Q: An arginine on one strand of the target, a bacterial FAD-binding FR-type domain-containing protein, sits among hydrophobic side chains at the site facing this antibody Fv.

The target is: MSSAAAAGNPWANPYLIQSATIVEKIREAEDIDTYRLRFVDEQVRRSYRFAAGQFNMVYLFGVGEVAISIVSDPDEPESLDHTIRVVGRVTKAIADLKPGDVLGIRGPFPERSSAQARGTLHEGF

The starting Fv, our first lead, is: VH: QVQLVQSGAEVKKPGASVKVSCKASGYTFTKRTINWVRQATGQGLEWMGWISPRRGITGYAQKFQGRVTMTRNTSISTAYMELSSLRSEDTAVYYCARGYGDSGDSGFGYWGQGTTVTVSS VL: QSVLTQPPSVSAAPGQKVTISCSGSSSNIGEYEVSWYQQLPGTAPKLLIYDDNKRPSGIPDRFSGSKSGTSATLGITGLQTGDEADYYCGTDDSSFITELVFGGGTKLTVL

This is the structural model for those sequences.
């Protein structure tokens, strides 16, 4: 789908939460899992773009949100991976989720030192 | 008898890159993260990031995002940290470290011996 | 801002007790477990305390850790000349993307 969707571009407002389903939960190490996400809305899924080093706010309704780096391949943007270390209230609640559950995503946002960004992608796989 | 053994000292010019290795033994390499911490002479400890060796998933400190790359070779139980675009302020001892215990306790109980990287023109 | 503040130095005589403070915020010490490290000159850090108040195997019980609110404290009793070292606190900080942070370090002098 094309740039003609720019008039109705779902990413025009980066504060709008978009729903994403957990497709897969991959254990990386103790207390660290990768969440492979797929946006629920097809237009959102097809139009989402990010650069290496960017992050999303990962949102869980009724609990809160947390800033998490995007670890998937920006050249394959229909798949969105976040690796989350279980360290606090929000991430502990996210760790209770299973494939099929839904998270909210806001972003992408540039890293704070985006002028120093080198386009390095964290391996999602 | 967990052991982390690092590569030897490096001297680099500004603008170059350095790659430090950390060979692990005494545990299942793929089950535990390796963290990298540096320390400039007379200064404190500074966390740089972690790598989970199983799939090579990393988390970098914001300060180093875009300049650091952490990798591993699981067949030889070795983690690597590469820092690019070096400057004099990158002169430091670089450590690899692993969490204490078998269950992801919060402290780094095992440290490499350190690798001195000197950046000078 | 996720800075852990330690006094730059402390001193006490052999046999005495000393405490080293580590002040943080609700985004770090207030939410996450604290670890403490000893660094003798020319050596790698050594873990003294993890999970706020637990000692790894081989650490004598004259080293203790405690936490109250957004501050943590390392206590050392029965001071020995061999305790002369730099001491660091460490914990997670979630003011932004969660990162590990260390205090600036405290030099202990045994006089």

How should I read the comparisons?

A: All structures and binding effects here are computed, not measured. Numbering runs sequentially along each chain, without an antibody scheme. Binder residues are marked heavy or light; unmarked ones, like that arginine, R85, are the target's.

Q: How would you describe the impact of the first trial, heavy R55V+G59H?

A: Negative, by prediction, so the start remains the current lead. Heavy R55 in CDR-H2 lies against I26 and forms a salt bridge with E28, while heavy G59 has no stable contact. Losing the bridge may matter, but the variant cannot be placed reliably enough to tell.

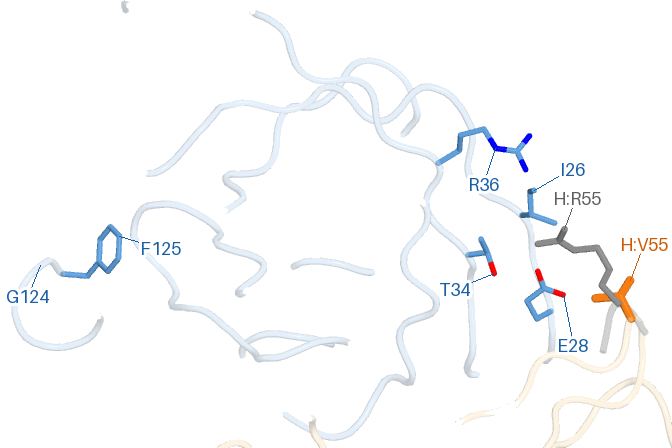
Heavy R55V near I26, E28 and R36, with the old side chain gray, the new one orange and target residues blue. Throughout, dashed lines are the polar contacts of just the one model drawn; a bond that most other predictions lack is treated as absent in the text.

Q: Heavy R54K + light L100P binds about as well as the current lead. True or false?

A: False; it is predicted to bind better and becomes the current lead. Heavy K54 keeps the arginine's hydrogen bond to the R27 backbone. In CDR-L3, light P100 rests against R85, which the leucine only grazes. That closer fit may help, though neither mutation is tested alone.

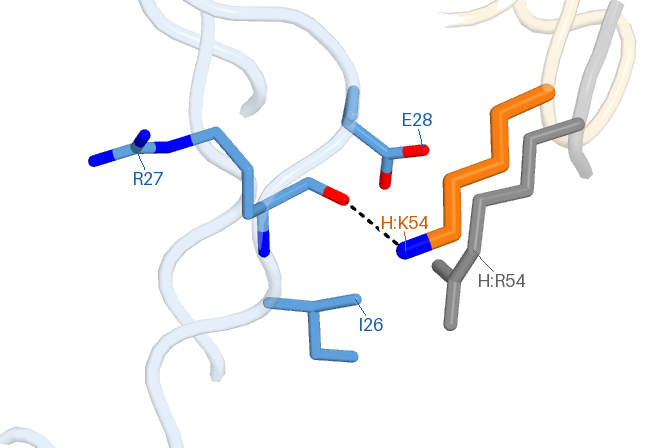
Heavy R54K beside I26, R27 and E28.

Q: What is the net effect of heavy S52T + light E33K+S94D?

A: A large predicted gain, and all three carry forward. Heavy T52 gives up serine's hydrogen bond to the E28 backbone but touches I32 as well as E28, plausibly through its added methyl. Light K33 replaces a salt bridge to K92 with like charges close together, and light D94 trades a backbone hydrogen bond to S114 for a glancing contact with R118. Elsewhere, heavy I57 reaches V71 and the heavy G104 backbone bonds to D31, while heavy T33 and heavy S103 lose contacts. These mixed changes do not readily explain so large a gain.

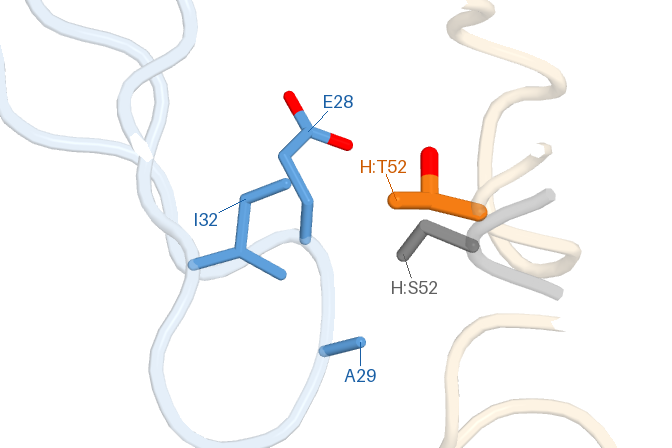
Heavy S52T beside E28, A29 and I32.

Q: Heavy G104Y + light D92Y+F96E would impair recognition. True?

A: True, severely so in the prediction, and the current lead stays. Heavy Y104 in CDR-H3 keeps the D31 bond and adds contacts with V86, V87 and K92. However, light Y92 loses the salt bridge to R85, and light E96 abandons the phenylalanine's packing against F55 and E111 through S113. A carboxylate probably suits that surface poorly, but the blame cannot be apportioned.

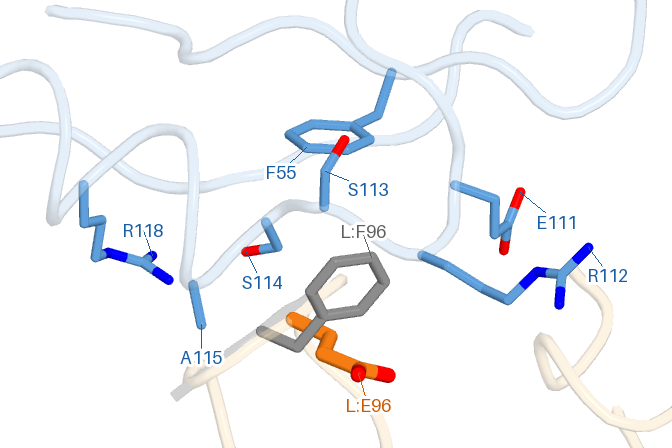
Light F96E near F55, E111, R112 and R118.

Q: Is heavy W50Y + light D92I+F96Y an upgrade or a downgrade?

A: Neither; it is modelled as a sideways move and is not kept. Heavy Y50 holds I32 and R85 but lets go of T83, and light Y96 still lies against F55, E111 and R112. Light I92 keeps the V87 contact without the R85 salt bridge, suggesting that the bridge is dispensable in this combination.

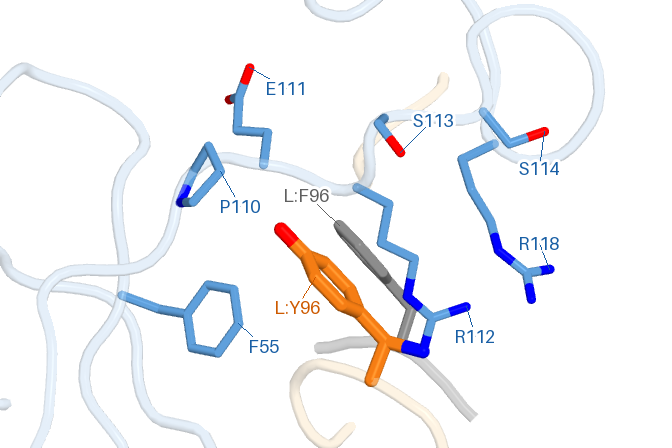
Light F96Y near F55, E111 and R112.

Q: Does heavy R32G + light F96L weaken or strengthen the grip?

A: It weakens the predicted grip, so both are dropped. In CDR-H1, heavy R32 leans on E30, whereas glycine merely brushes A29. Light L96 makes backbone hydrogen bonds to S114 and R118 but no longer meets F55. This fits a preference for an aromatic ring there, although the lost E30 contact could also be responsible.

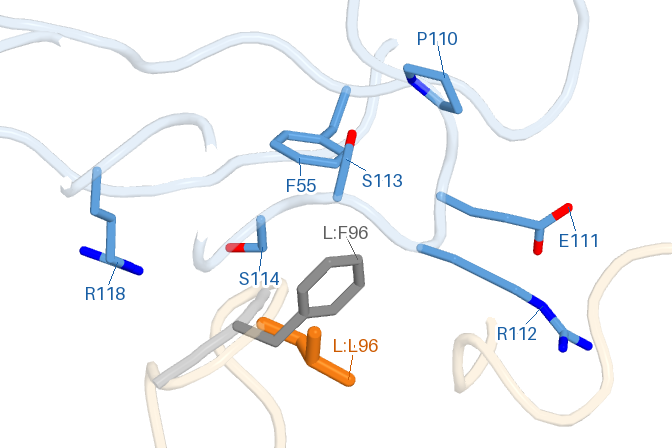
Light F96L near F55, S114 and R118.

Q: What impact does light E31D have?

A: Most likely negligible, by prediction, and the current lead stands. Light E31 in CDR-L1 forms a salt bridge with R89 and a hydrogen bond to its backbone. The shorter aspartate loses both and only skims G88. The contacts do not explain why this costs so little.

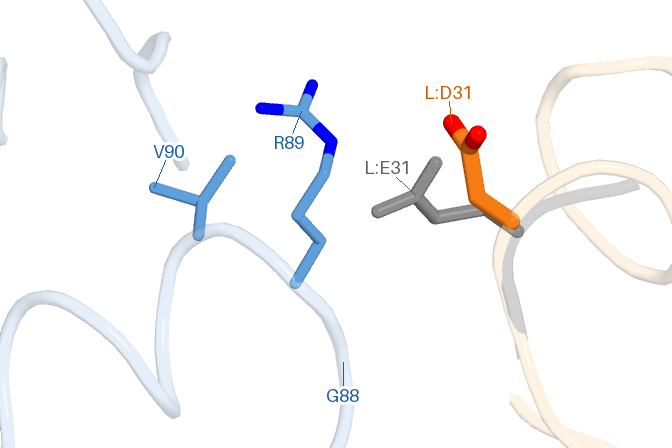
Light E31D beside G88, R89 and V90.

Q: Light T98K and the current lead bind about equally. True or false?

A: True, as computed, so threonine stays. Light T98 sits loosely by V66, A67, R85 and V87. Lysine packs against V66, pairs its backbone with that of A67 and bonds to the V87 backbone. It also brings positive charge close to R85, which may cancel those gains.

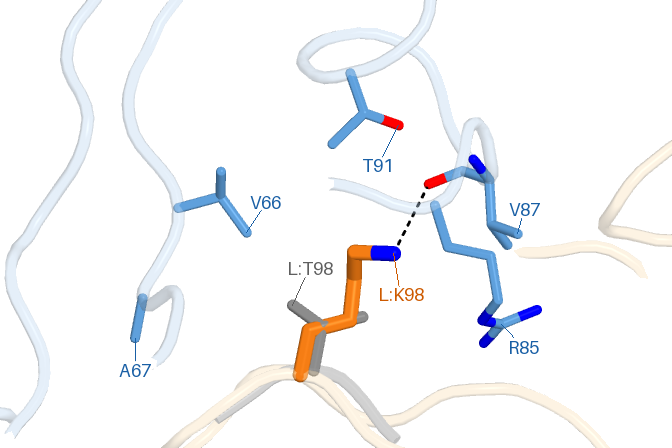
Light T98K among V66, A67, R85 and V87.

Q: What is the net effect of heavy T52H + light D92Y?

A: A large predicted loss; neither is kept. Heavy H52 touches A29 and I32 instead of E28 and I32, heavy K31 and heavy R32 lose their hold on E30, and heavy W50 leaves T83. The ring may be too bulky for this spot. Light Y92 again keeps V87 but loses the R85 bridge. Because isoleucine is tolerated there, any harm from tyrosine more likely reflects size or shape than lost charge.

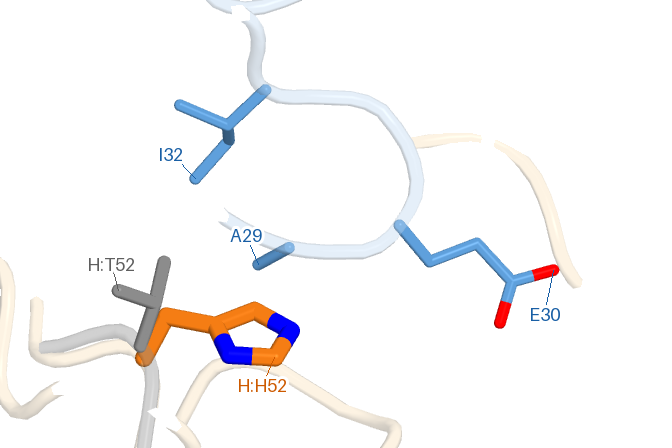
Heavy T52H near A29, E30 and I32, with the old binder laid onto the new pose.

Q: Heavy R55S+G104R would impair recognition. Is that so?

A: Yes, recognition is expected to suffer, and the current lead remains. Heavy S55 hydrogen-bonds to E28 but lacks arginine's salt bridge and its reach to I26. Heavy R104 touches V86 and loses the backbone bond to D31. Both trials replacing heavy R55 fare worse, which suggests that it matters, though each includes another mutation.

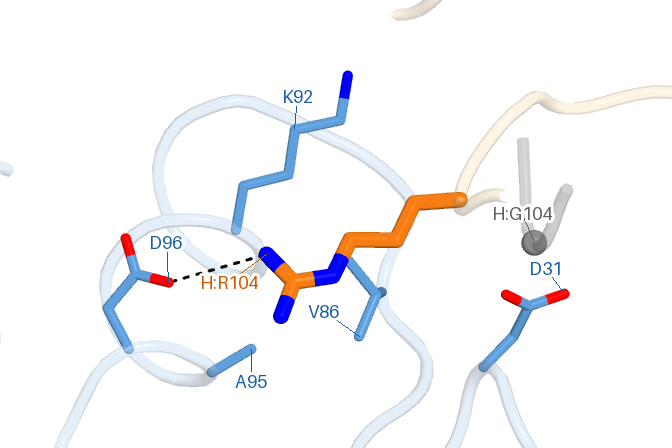
Heavy G104R near D31, V86 and K92.

Q: Is light E99D an upgrade or a downgrade?

A: Neither, according to the prediction, and it is not adopted. Both acids make only marginal contact with R85, so shortening the side chain presumably sacrifices little. A new backbone hydrogen bond from light T98 to R85 brings no evident benefit.

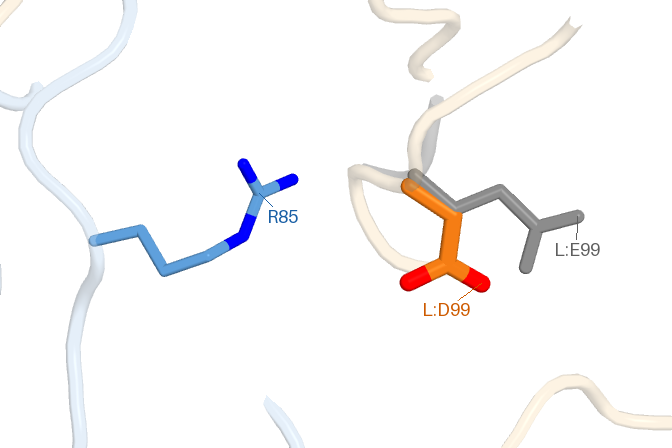
Light E99D beside R85.

Q: Does light T98I weaken or strengthen the grip?

A: It strengthens the modelled grip and joins the current lead. Where threonine sits loosely, isoleucine settles against V66 and makes a backbone-to-backbone hydrogen bond with A67. Lysine makes those contacts too, so isoleucine's advantage probably lies in providing a hydrophobic side chain without placing positive charge beside R85.

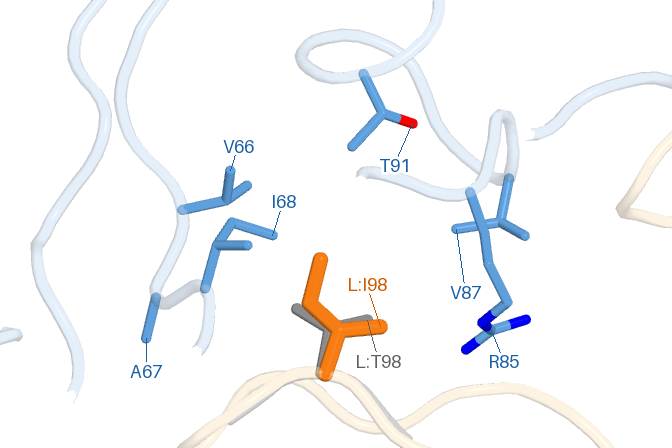
Light T98I among V66, A67, R85 and V87.

Q: How would you describe the impact of light S95D?

A: Negligible in the prediction, so serine stays. Light S95 lies at the fringe of the helical residues R118, L121 and H122. With aspartate, both light D95 and light D94 make backbone hydrogen bonds to R118, but the added charge forms no salt bridge.

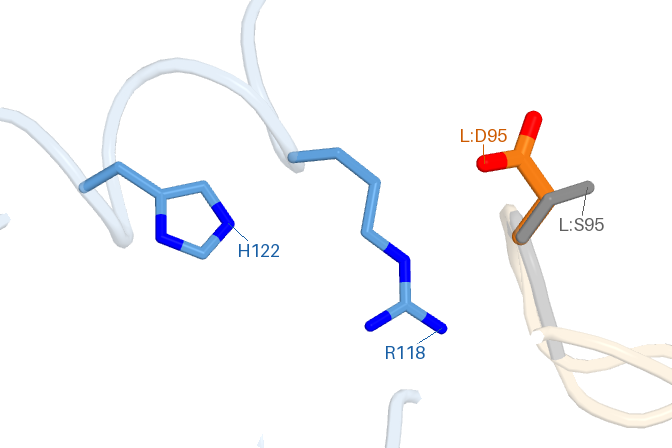
Light S95D near R118 and H122.

Q: Heavy D105Y + light Y32V binds about as well as the current lead. True or false?

A: False; it is predicted to bind worse and is set aside. Heavy Y105 packs against V86 and V87, which aspartate hardly reaches. Light V32 keeps V87 but loses tyrosine's contact with G88. The light I98 bond to A67 and the heavy W50 contact with I32 also disappear. These losses may outweigh the new packing, and either mutation could cause them.

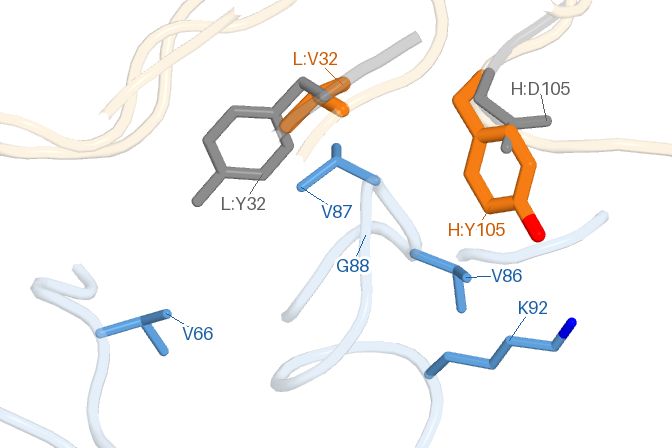
Heavy D105Y + light Y32V near V86, V87, G88 and K92.

Q: What is the net effect of heavy D102S?

A: No net effect is predicted, and the current lead is unchanged. Either residue only brushes E30 and D31. Removing a negative charge near two acids might seem useful, but this CDR-H3 position is probably too peripheral for that to count.

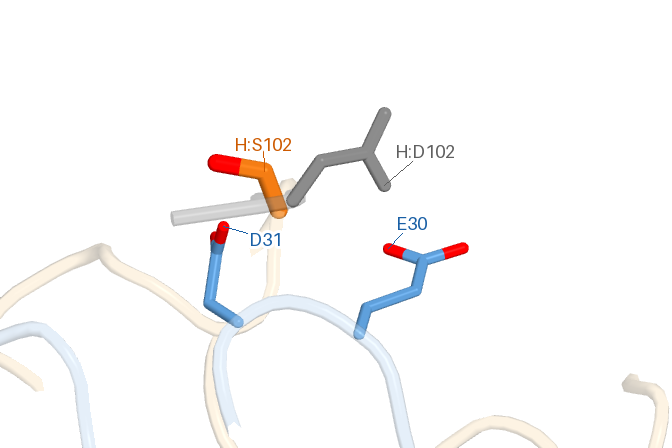
Heavy D102S near E30 and D31.

Q: Which design comes out best overall?

A: The one carrying heavy S52T+R54K + light E33K+S94D+T98I+L100P. It is predicted to bind far better than the start, and its interface is modelled with confidence.

Its sequence is: VH: QVQLVQSGAEVKKPGASVKVSCKASGYTFTKRTINWVRQATGQGLEWMGWITPKRGITGYAQKFQGRVTMTRNTSISTAYMELSSLRSEDTAVYYCARGYGDSGDSGFGYWGQGTTVTVSS VL: QSVLTQPPSVSAAPGQKVTISCSGSSSNIGEYKVSWYQQLPGTAPKLLIYDDNKRPSGIPDRFSGSKSGTSATLGITGLQTGDEADYYCGTDDDSFIIEPVFGGGTKLTVL

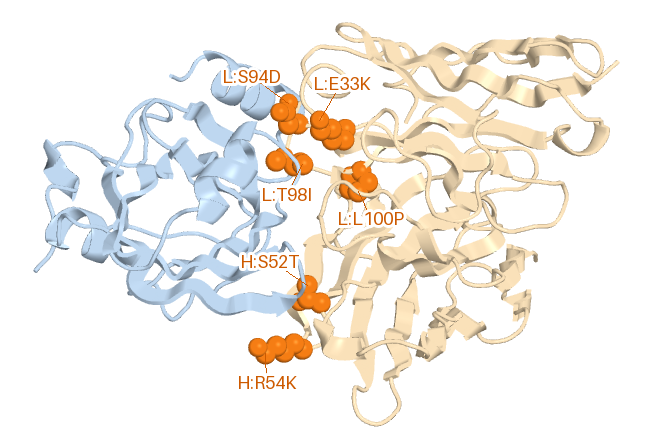
The final complex, with the target pale blue, the binder pale orange and side chains that differ from the start as orange spheres.

Q: What does this target want from a binder?

A: The predictions favor a hydrophobic CDR-L3: an aromatic ring at light 96 against F55, light I97 beside it, and isoleucine at light 98 against V66, with its backbone bonded to A67. That last choice is the only gain traced to a single mutation.

In CDR-H2, they favor an aromatic residue at heavy 50 over I32 and R85, a compact threonine at heavy 52, and arginine at heavy 55 reaching E28. Heavy R32, heavy G104 and light Y32 also look worth keeping, as does light P100 against R85, though these preferences are inferred from combined mutations.

The predictions argue against tyrosine at light 92, a bulky ring at heavy 52 and losing the ring at light 96. Positive charge beside R85 earns nothing, nor do the small polar swaps at light 31, light 95, light 99 and heavy 102. Extra contacts alone are a poor guide, especially when they come at the expense of existing ones.